Target, the cadherin domain of human Cadherin-10: PQNTIHLRVLESSPVGTAIGSVKATDADTGKNAEVEYRIIDGDGTDMFDIVTEKDTQEGIITVKKPLDYESRRLYTLKVEAENTHVDPRFYYLGPFKDTTIVKISIEDVDEPPVF

Starting design, a 94-residue minibinder: QRRRARGRRMLTLEFFDDEGRSVGVEEPVPADATEAEKEAVARRGYRRYAAERGANYPVETVELIPVDGDPPDRYFVELYDANGNNLMDAILNN

Computed backbone of the complex, before any changes:
């Protein structure tokens, strides 16, 4: 099993709702390199966006279009993170890219979790 | 909203195709069933769907990833072969 991020979202969530985040990189680098996030593949590319949060260097996943539990209940996204400004002393290592899988389950109803 | 009787919470397993659409539901399993029991249900459901599609890819690993709740009432269920390839996804939920 690879590193996969699992998120859930209510079908009633408005467009723009942040449903979770990804953070690329080894936590041990400590570098201030700028990271950009993109959704590069998956069956949810029309339904979700990702926005880079500068303060945390996280990719925040948001709802792009209204969700419908009866239509689709699971989406898979491939998210790419790229370090776009690396300390010049390390440019010779090339652009730094990594990918992760995000799986998003759509939940029915807005009732308490005891069904 | 319907009220549930006091007692065991029941979950059902729902499998999804590569486009995220439901292709089947298994029989209910108690929410407090052991991980091994939940895994067995997932393996059984997968074998049925694989047979129906004329495939027989062995499942090496079943991962149950709990979603919020105490005890959890929803799990991502992921089935993998020996090489780590994702064979199929399911959701175990109420």
């Amino acid at each position: 099993p690879q590193n996969t991020i699992h998120l859930r979202v209510l079908e009633s969530s408005p467009v723009g709702t942040a449903i979770g985040s990804v953070k690329a990189t080894d936590a041990d680098t400590g570098k201030n390199a700028e990271v950009e996030y993109r959704i590069i593949d998956g069956d949810g590319t029309d339904m979700f966006d990702i926005v880079t949060e500068k303060d945390t260097q996280e990719g925040i996943i948001t709802v792009k279009k209204p969700l419908d539990y009866e239509s689709r209940r699971l989406y898979t996204l491939k998210v790419e993170a790229e370090n776009t400004h690396v300390d010049p002393r390390f440019y010779y290592l090339g652009p730094f890219k990594d990918t992760t899988i995000v799986k998003i389950s759509i939940e029915d109803v807005d009732e308490p979790p005891v069904f | 909203q319907r009220r549930r009787a006091r007692g065991r919470r029941m979950l059902t397993l729902e499998f999804f195709d590569d486009e995220g659409r439901s292709v089947g539901v298994e029989e209910p399993v108690p929410a407090d069933a052991t991980e091994a029991e939940k895994e067995a249900v997932a393996r059984r459901g997968y074998r049925r769907y694989a047979a129906e599609r004329g495939a027989n890819y062995p499942v090496e690993t079943v991962e149950l990833i709990p979603v919020d709740g105490d005890p959890p009432d929803r799990y991502f269920v992921e089935l993998y072969d020996a090489n780590g390839n994702n064979l199929m996804d399911a959701i175990l939920n109420n």

The site lies mainly on the target's strands, around H6, R8, L74, K103, S105 and E107, with loop residues P1, R72 and R73 at its edges. All structures and binding effects here are computed predictions, not experimental findings. Each step mutates the parent, meaning the best design so far, and is compared with it. Mutations always refer to the binder.

## Step 1: G20V+F76E

Q: Does G20V+F76E reduce affinity for the target?

A: Yes, predicted affinity falls sharply, and the variant cannot be placed reliably. Binder F76 lies against target H6, L74, K103, I104 and S105, where glutamate may bury a charge. Binder G20 only grazes target D43 and R72 to L74, but valine could strain its loop. Either mutation may be responsible.

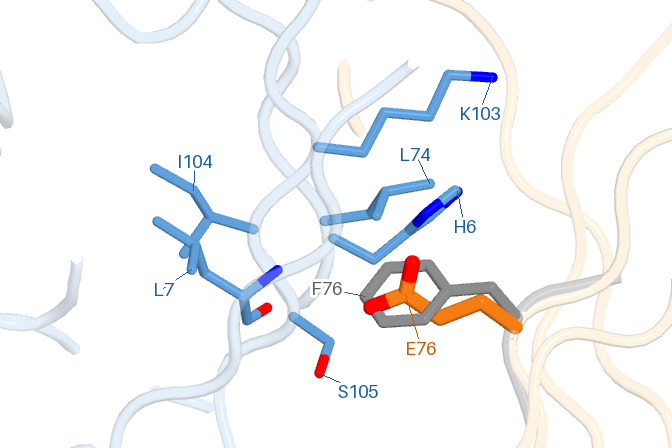
F76E, laid onto the parent's pose, near target H6, L74, K103 and S105, with the old side chain gray, the new one orange and target residues blue. In every panel, a dashed line is a polar contact in that particular model; the text counts only contacts that most of the models share.

## Step 2: Q1H+R9T

Q: With a budget only for improved binders, does Q1H+R9T qualify?

A: It doesn't; predicted binding is about flat. Binder Q1 merely brushes target V114, and H1, R9 and T9 make no lasting target contact, which probably explains the indifference. The parent stays.

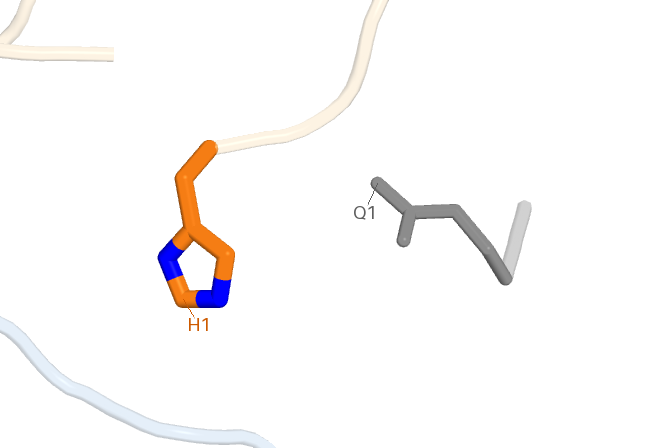
Q1H, with the parent laid onto the new pose and no target residue close enough to draw.

## Step 3: F76M

Q: How does F76M affect the thermodynamic favourability of binding?

A: It is predicted to go down, and the binding position becomes uncertain. Methionine is hydrophobic but flexible, and lacks a flat ring. This single mutation suggests that the patch around target H6, L74 and I104 needs more than hydrophobicity.

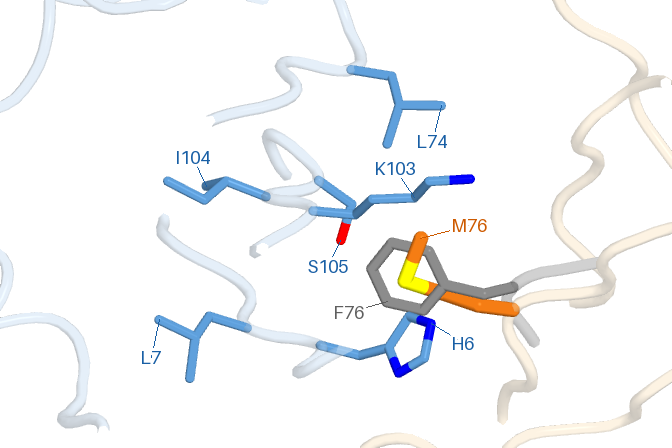
F76M beside target H6, L74, K103, I104 and S105.

## Step 4: E19L+E63I

Q: What is the expected outcome of E19L+E63I relative to the parent?

A: Binding is likely impaired, with no dependable docking arrangement. In the parent, binder E19 has a backbone hydrogen bond with target R72, and binder E63 rests against target P1. Trading acids for hydrophobic residues may suit these edges poorly, though the two effects cannot be separated.

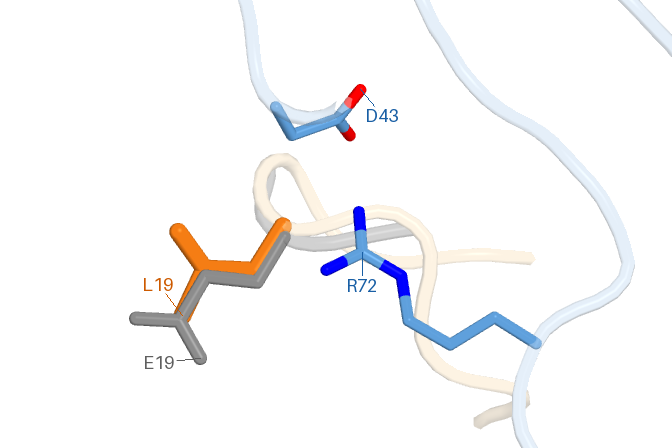
E19L near target D43 and R72.

## Step 5: D73Y+E78R

Q: What does D73Y+E78R do to target engagement?

A: Engagement is predicted to be far weaker, and the complex is poorly defined. Binder D73 has no persistent target contact. Binder E78, however, hydrogen-bonds to target H6 and forms a salt bridge with target K103. Reversing that charge is the likelier cause, although this pair does not isolate it.

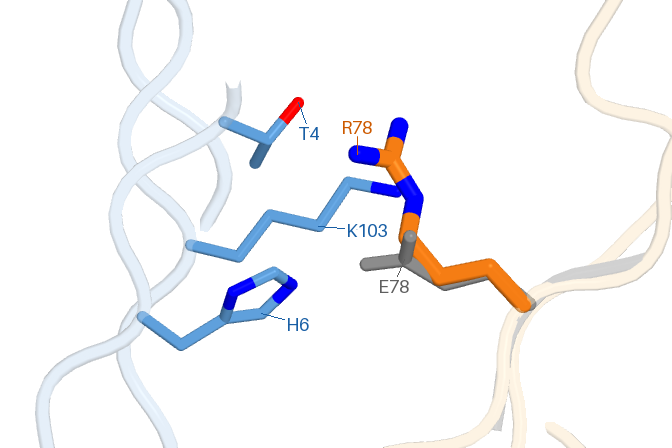
E78R, laid onto the parent's pose, near target T4, H6 and K103.

## Step 6: E19A+F76V

Q: Is binding worse or better with E19A+F76V?

A: Much worse in the prediction, which settles on no clear arrangement. Alanine removes the binder's acid near target R72, while valine is probably too short to cover the patch under binder F76. Both may contribute.

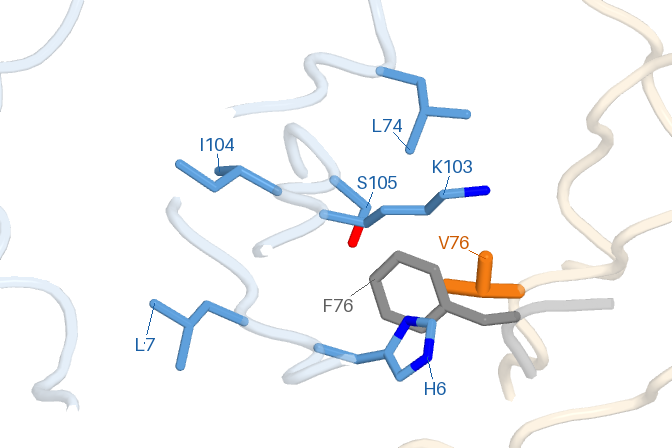
F76V beside target H6, L74, K103, I104 and S105.

## Step 7: F76T

Q: Does F76T reduce affinity?

A: Yes, computed affinity drops steeply, and the binder's placement is unreliable. Small, polar threonine presumably leaves much of the surface from target H6 to L74 uncovered. It fares worse than methionine, consistent with a need for broad nonpolar contact.

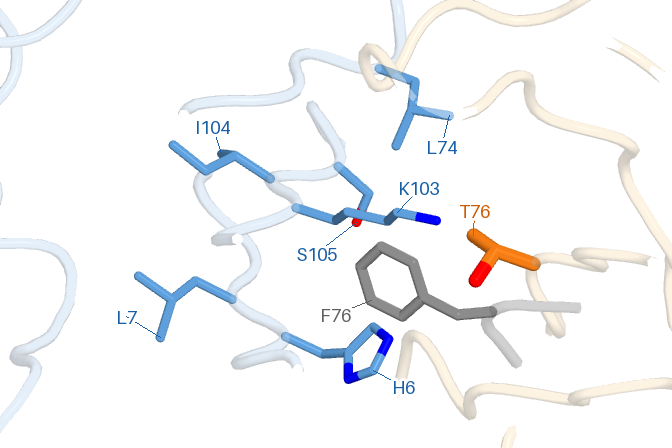
F76T, laid onto the parent's pose, near target H6, L74, K103 and S105.

## Step 8: Y57R+I65Y

Q: If only gains in binding earn a place, does Y57R+I65Y qualify?

A: It qualifies; predicted binding goes up, and this becomes the parent. Binder position 57 makes no stable target contact before or after, and Y65 leans on target H6 as isoleucine did. Binder G20 gains a backbone-to-backbone hydrogen bond with target R73, while binder R74 loses its hydrogen bond to target S105. These contacts do not reveal which mutation helps.

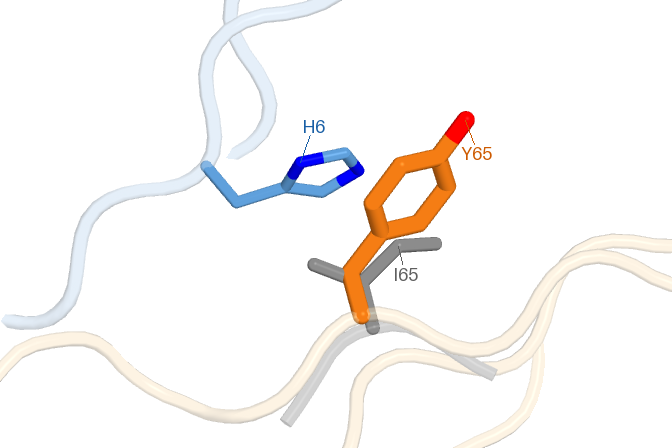
I65Y beside target H6.

## Step 9: E78R

Q: How is the favourability of binding affected by E78R?

A: It goes far down in the model, leaving no trustworthy complex. Arginine replaces the acid that holds target H6 and K103, and probably repels that lysine. The reversal is damaging by itself, so it could account for step 5.

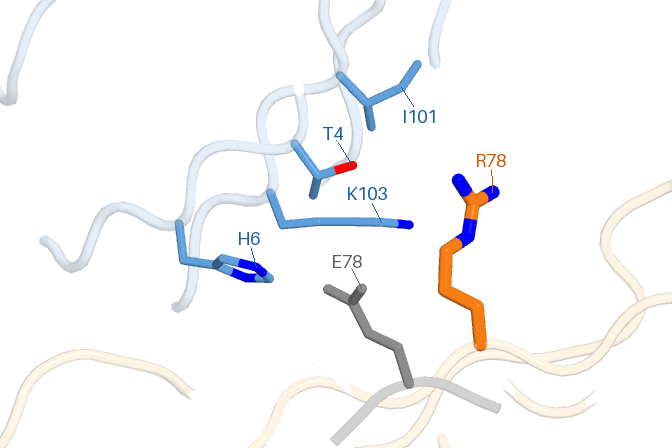
E78R near target T4, H6, I101 and K103.

## Step 10: E14K+E19L

Q: How is E14K+E19L expected to compare with the parent?

A: Binding is likely much impaired, and the docking is unresolved. Binder E14 forms a salt bridge with target R73, and binder E19 bonds with target R72. Removing both acids and adding a lysine plausibly mismatches this positive loop, though neither mutation is tested alone.

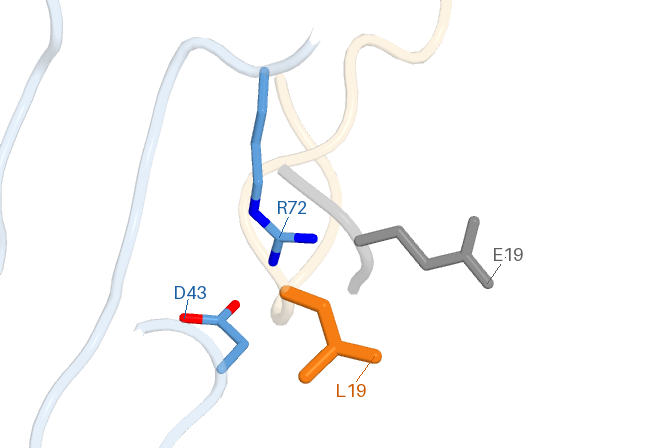
E19L, laid onto the parent's pose, near target D43 and R72.

## Step 11: R74Y+F76W

Q: What is the consequence of R74Y+F76W for engagement?

A: Probably stronger engagement, by the prediction, so both mutations carry forward. Binder Y74 gives up arginine's salt bridge with target E107, but lies against target R8 and hydrogen-bonds to target S105. Binder W76 covers the same target residues as phenylalanine, perhaps more fully with its larger ring. The credit cannot be divided.

Elsewhere, target L74 gains a backbone hydrogen bond with binder G20 and contact with binder I91, while losing contact with binder D89. Binder Y80 leaves target P1, and binder N86 loses its hydrogen bond to target K103.

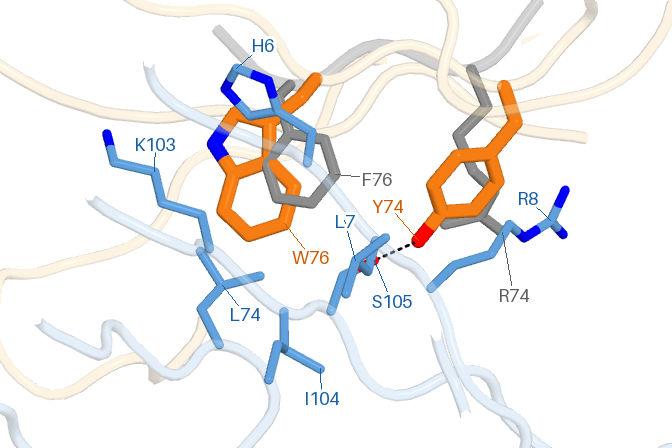
R74Y+F76W among target H6, R8, L74, K103 and S105.

## Step 12: F16V

Q: Does F16V make binding worse or better?

A: Worse, as modelled. Binder F16 sits against target R73 and L74, whereas valine touches R72 and L74. Binder E19 and G20 lose their backbone hydrogen bonds to that loop. New bonds from binder S22 to target S71 and R73 apparently fail to compensate, suggesting that the ring helps hold the loops in register.

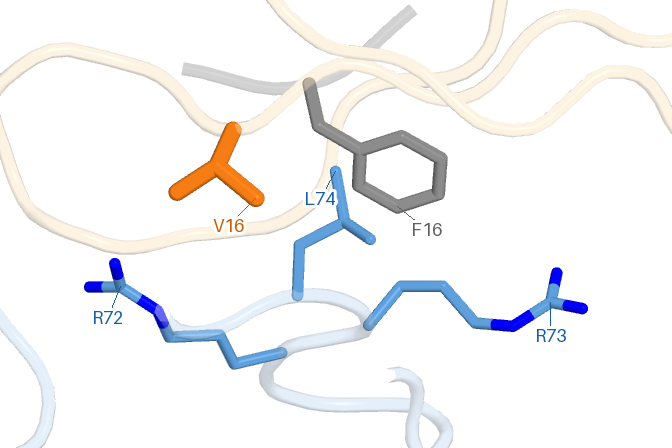
F16V near target R72, R73 and L74, with the parent laid onto the new pose.

## Step 13: N86K

Q: Does N86K lower affinity?

A: Yes, predicted affinity decreases. Binder N86 now only skims target K103, but lysine brings a like charge close to it. Repulsion is the probable cause, so even a marginal position can carry a penalty.

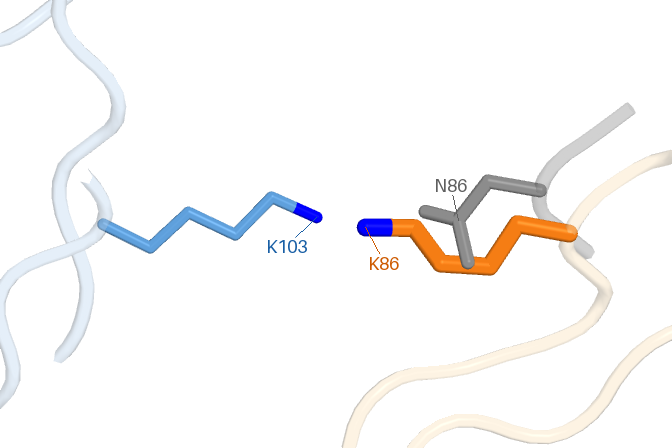
N86K near target K103.

## Step 14: Y65N

Q: On a budget reserved for better binding, does Y65N qualify?

A: It does; computed binding goes up, making this the parent. Asparagine keeps the contact with target H6, so a ring seems unnecessary here. Binder Y80 returns to target P1, while binder G20 loses its backbone bond with target L74. A smaller side chain may ease the fit, but the contacts offer no firm explanation.

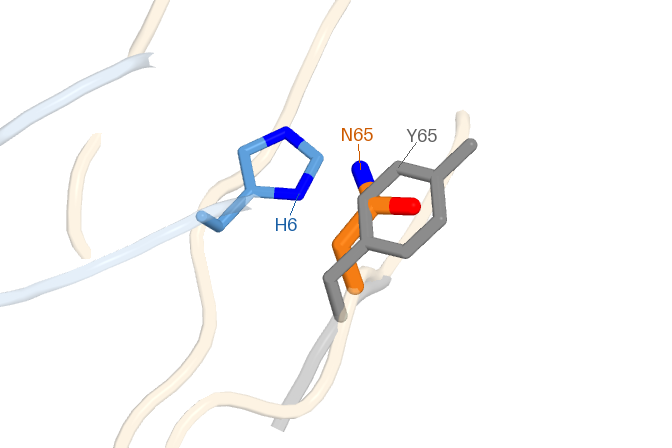
Y65N beside target H6.

## Step 15: D68E+I91N

Q: What happens to the favourability of binding with D68E+I91N?

A: It is predicted to go down greatly, and the binder finds no convincing position. Binder D68 forms a salt bridge with target R8, and the longer glutamate may misplace that charge. Asparagine puts a polar group where binder I91 meets hydrophobic target L74. Either could be costly.

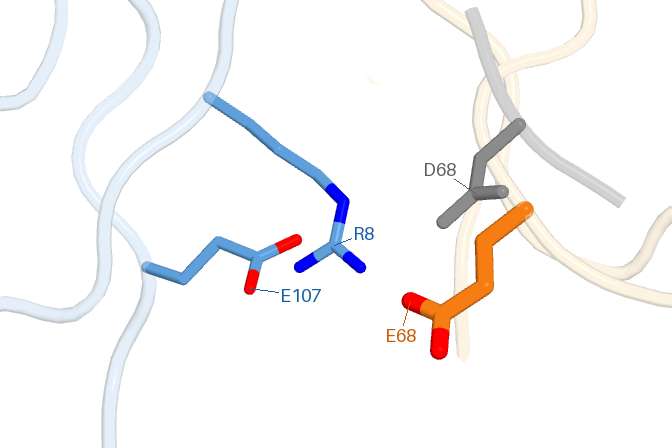
D68E near target R8 and E107.

## Step 16: F16Y+V67H

Q: What outcome is expected for F16Y+V67H against the parent?

A: Binding is likely far weaker. Binder Y16 keeps phenylalanine's contacts with target R73 and L74. Binder V67 nestles against target H6, L7 and R8, whereas histidine touches only H6, hydrogen-bonding to it.

Binder Y74 loses its bond to target S105, binder E78 its close fit against target H6, and binder I91 its contact with target L74. New hydrogen bonds, from binder G20 to target L74 and binder N93 to target R8, seem insufficient. Histidine looks the more disruptive mutation, but it is not isolated.

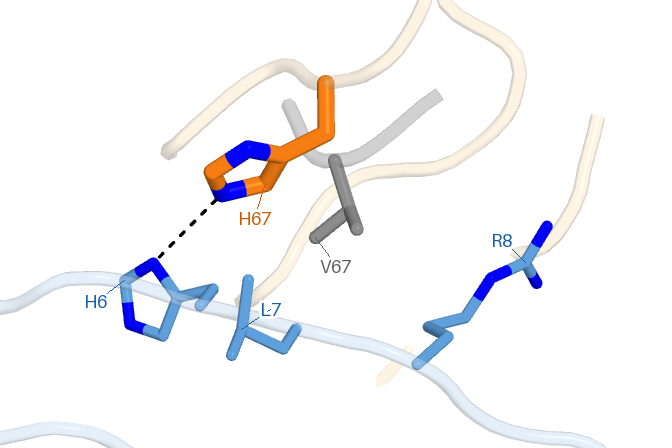
V67H beside target H6, L7 and R8.

## The resulting design

The best design comes from step 14 and carries Y57R+I65N+R74Y+F76W relative to the start. It is predicted to bind far better than the starting design, with a confidently modelled interface.

Final sequence: QRRRARGRRMLTLEFFDDEGRSVGVEEPVPADATEAEKEAVARRGYRRYAAERGANRPVETVELNPVDGDPPDYYWVELYDANGNNLMDAILNN

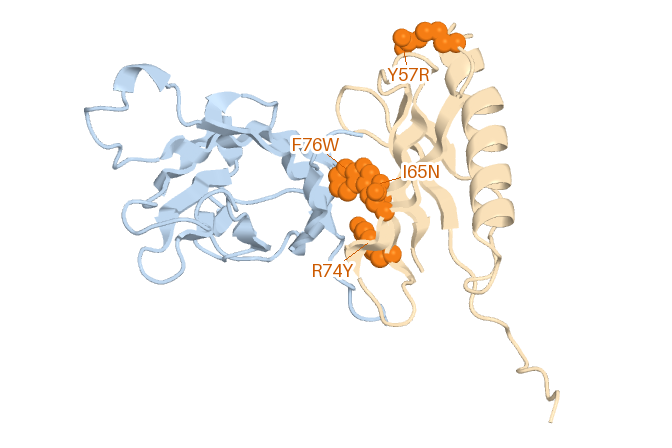
The whole final complex, with the target pale blue, the binder pale orange and side chains that differ from the start as orange spheres.

## What this target wants

The predictions favor a large aromatic residue at binder position 76, covering target H6, L74 and K103 to S105. Tryptophan does well together with binder Y74, which reaches target R8, S105 and E107. Binder F16 and I91 add nonpolar contact with target L74. Along the strand bearing target H6, the favored design has compact binder residues, N65 and V67.

Around this core, the predictions favor acids facing the target's positive residues: binder E78 and D89 at K103, D68 at R8, and E14 and E19 at the R72–R73 loop, where binder G20 adds a backbone bond.

They disfavor small, polar or flexible residues at binder position 76, shrinking binder F16 to valine, and positive charge near target K103. Mutations at binder positions 14, 19, 20, 63, 67, 68 and 91 lose ground only in combinations, so they call for caution without establishing individual rules.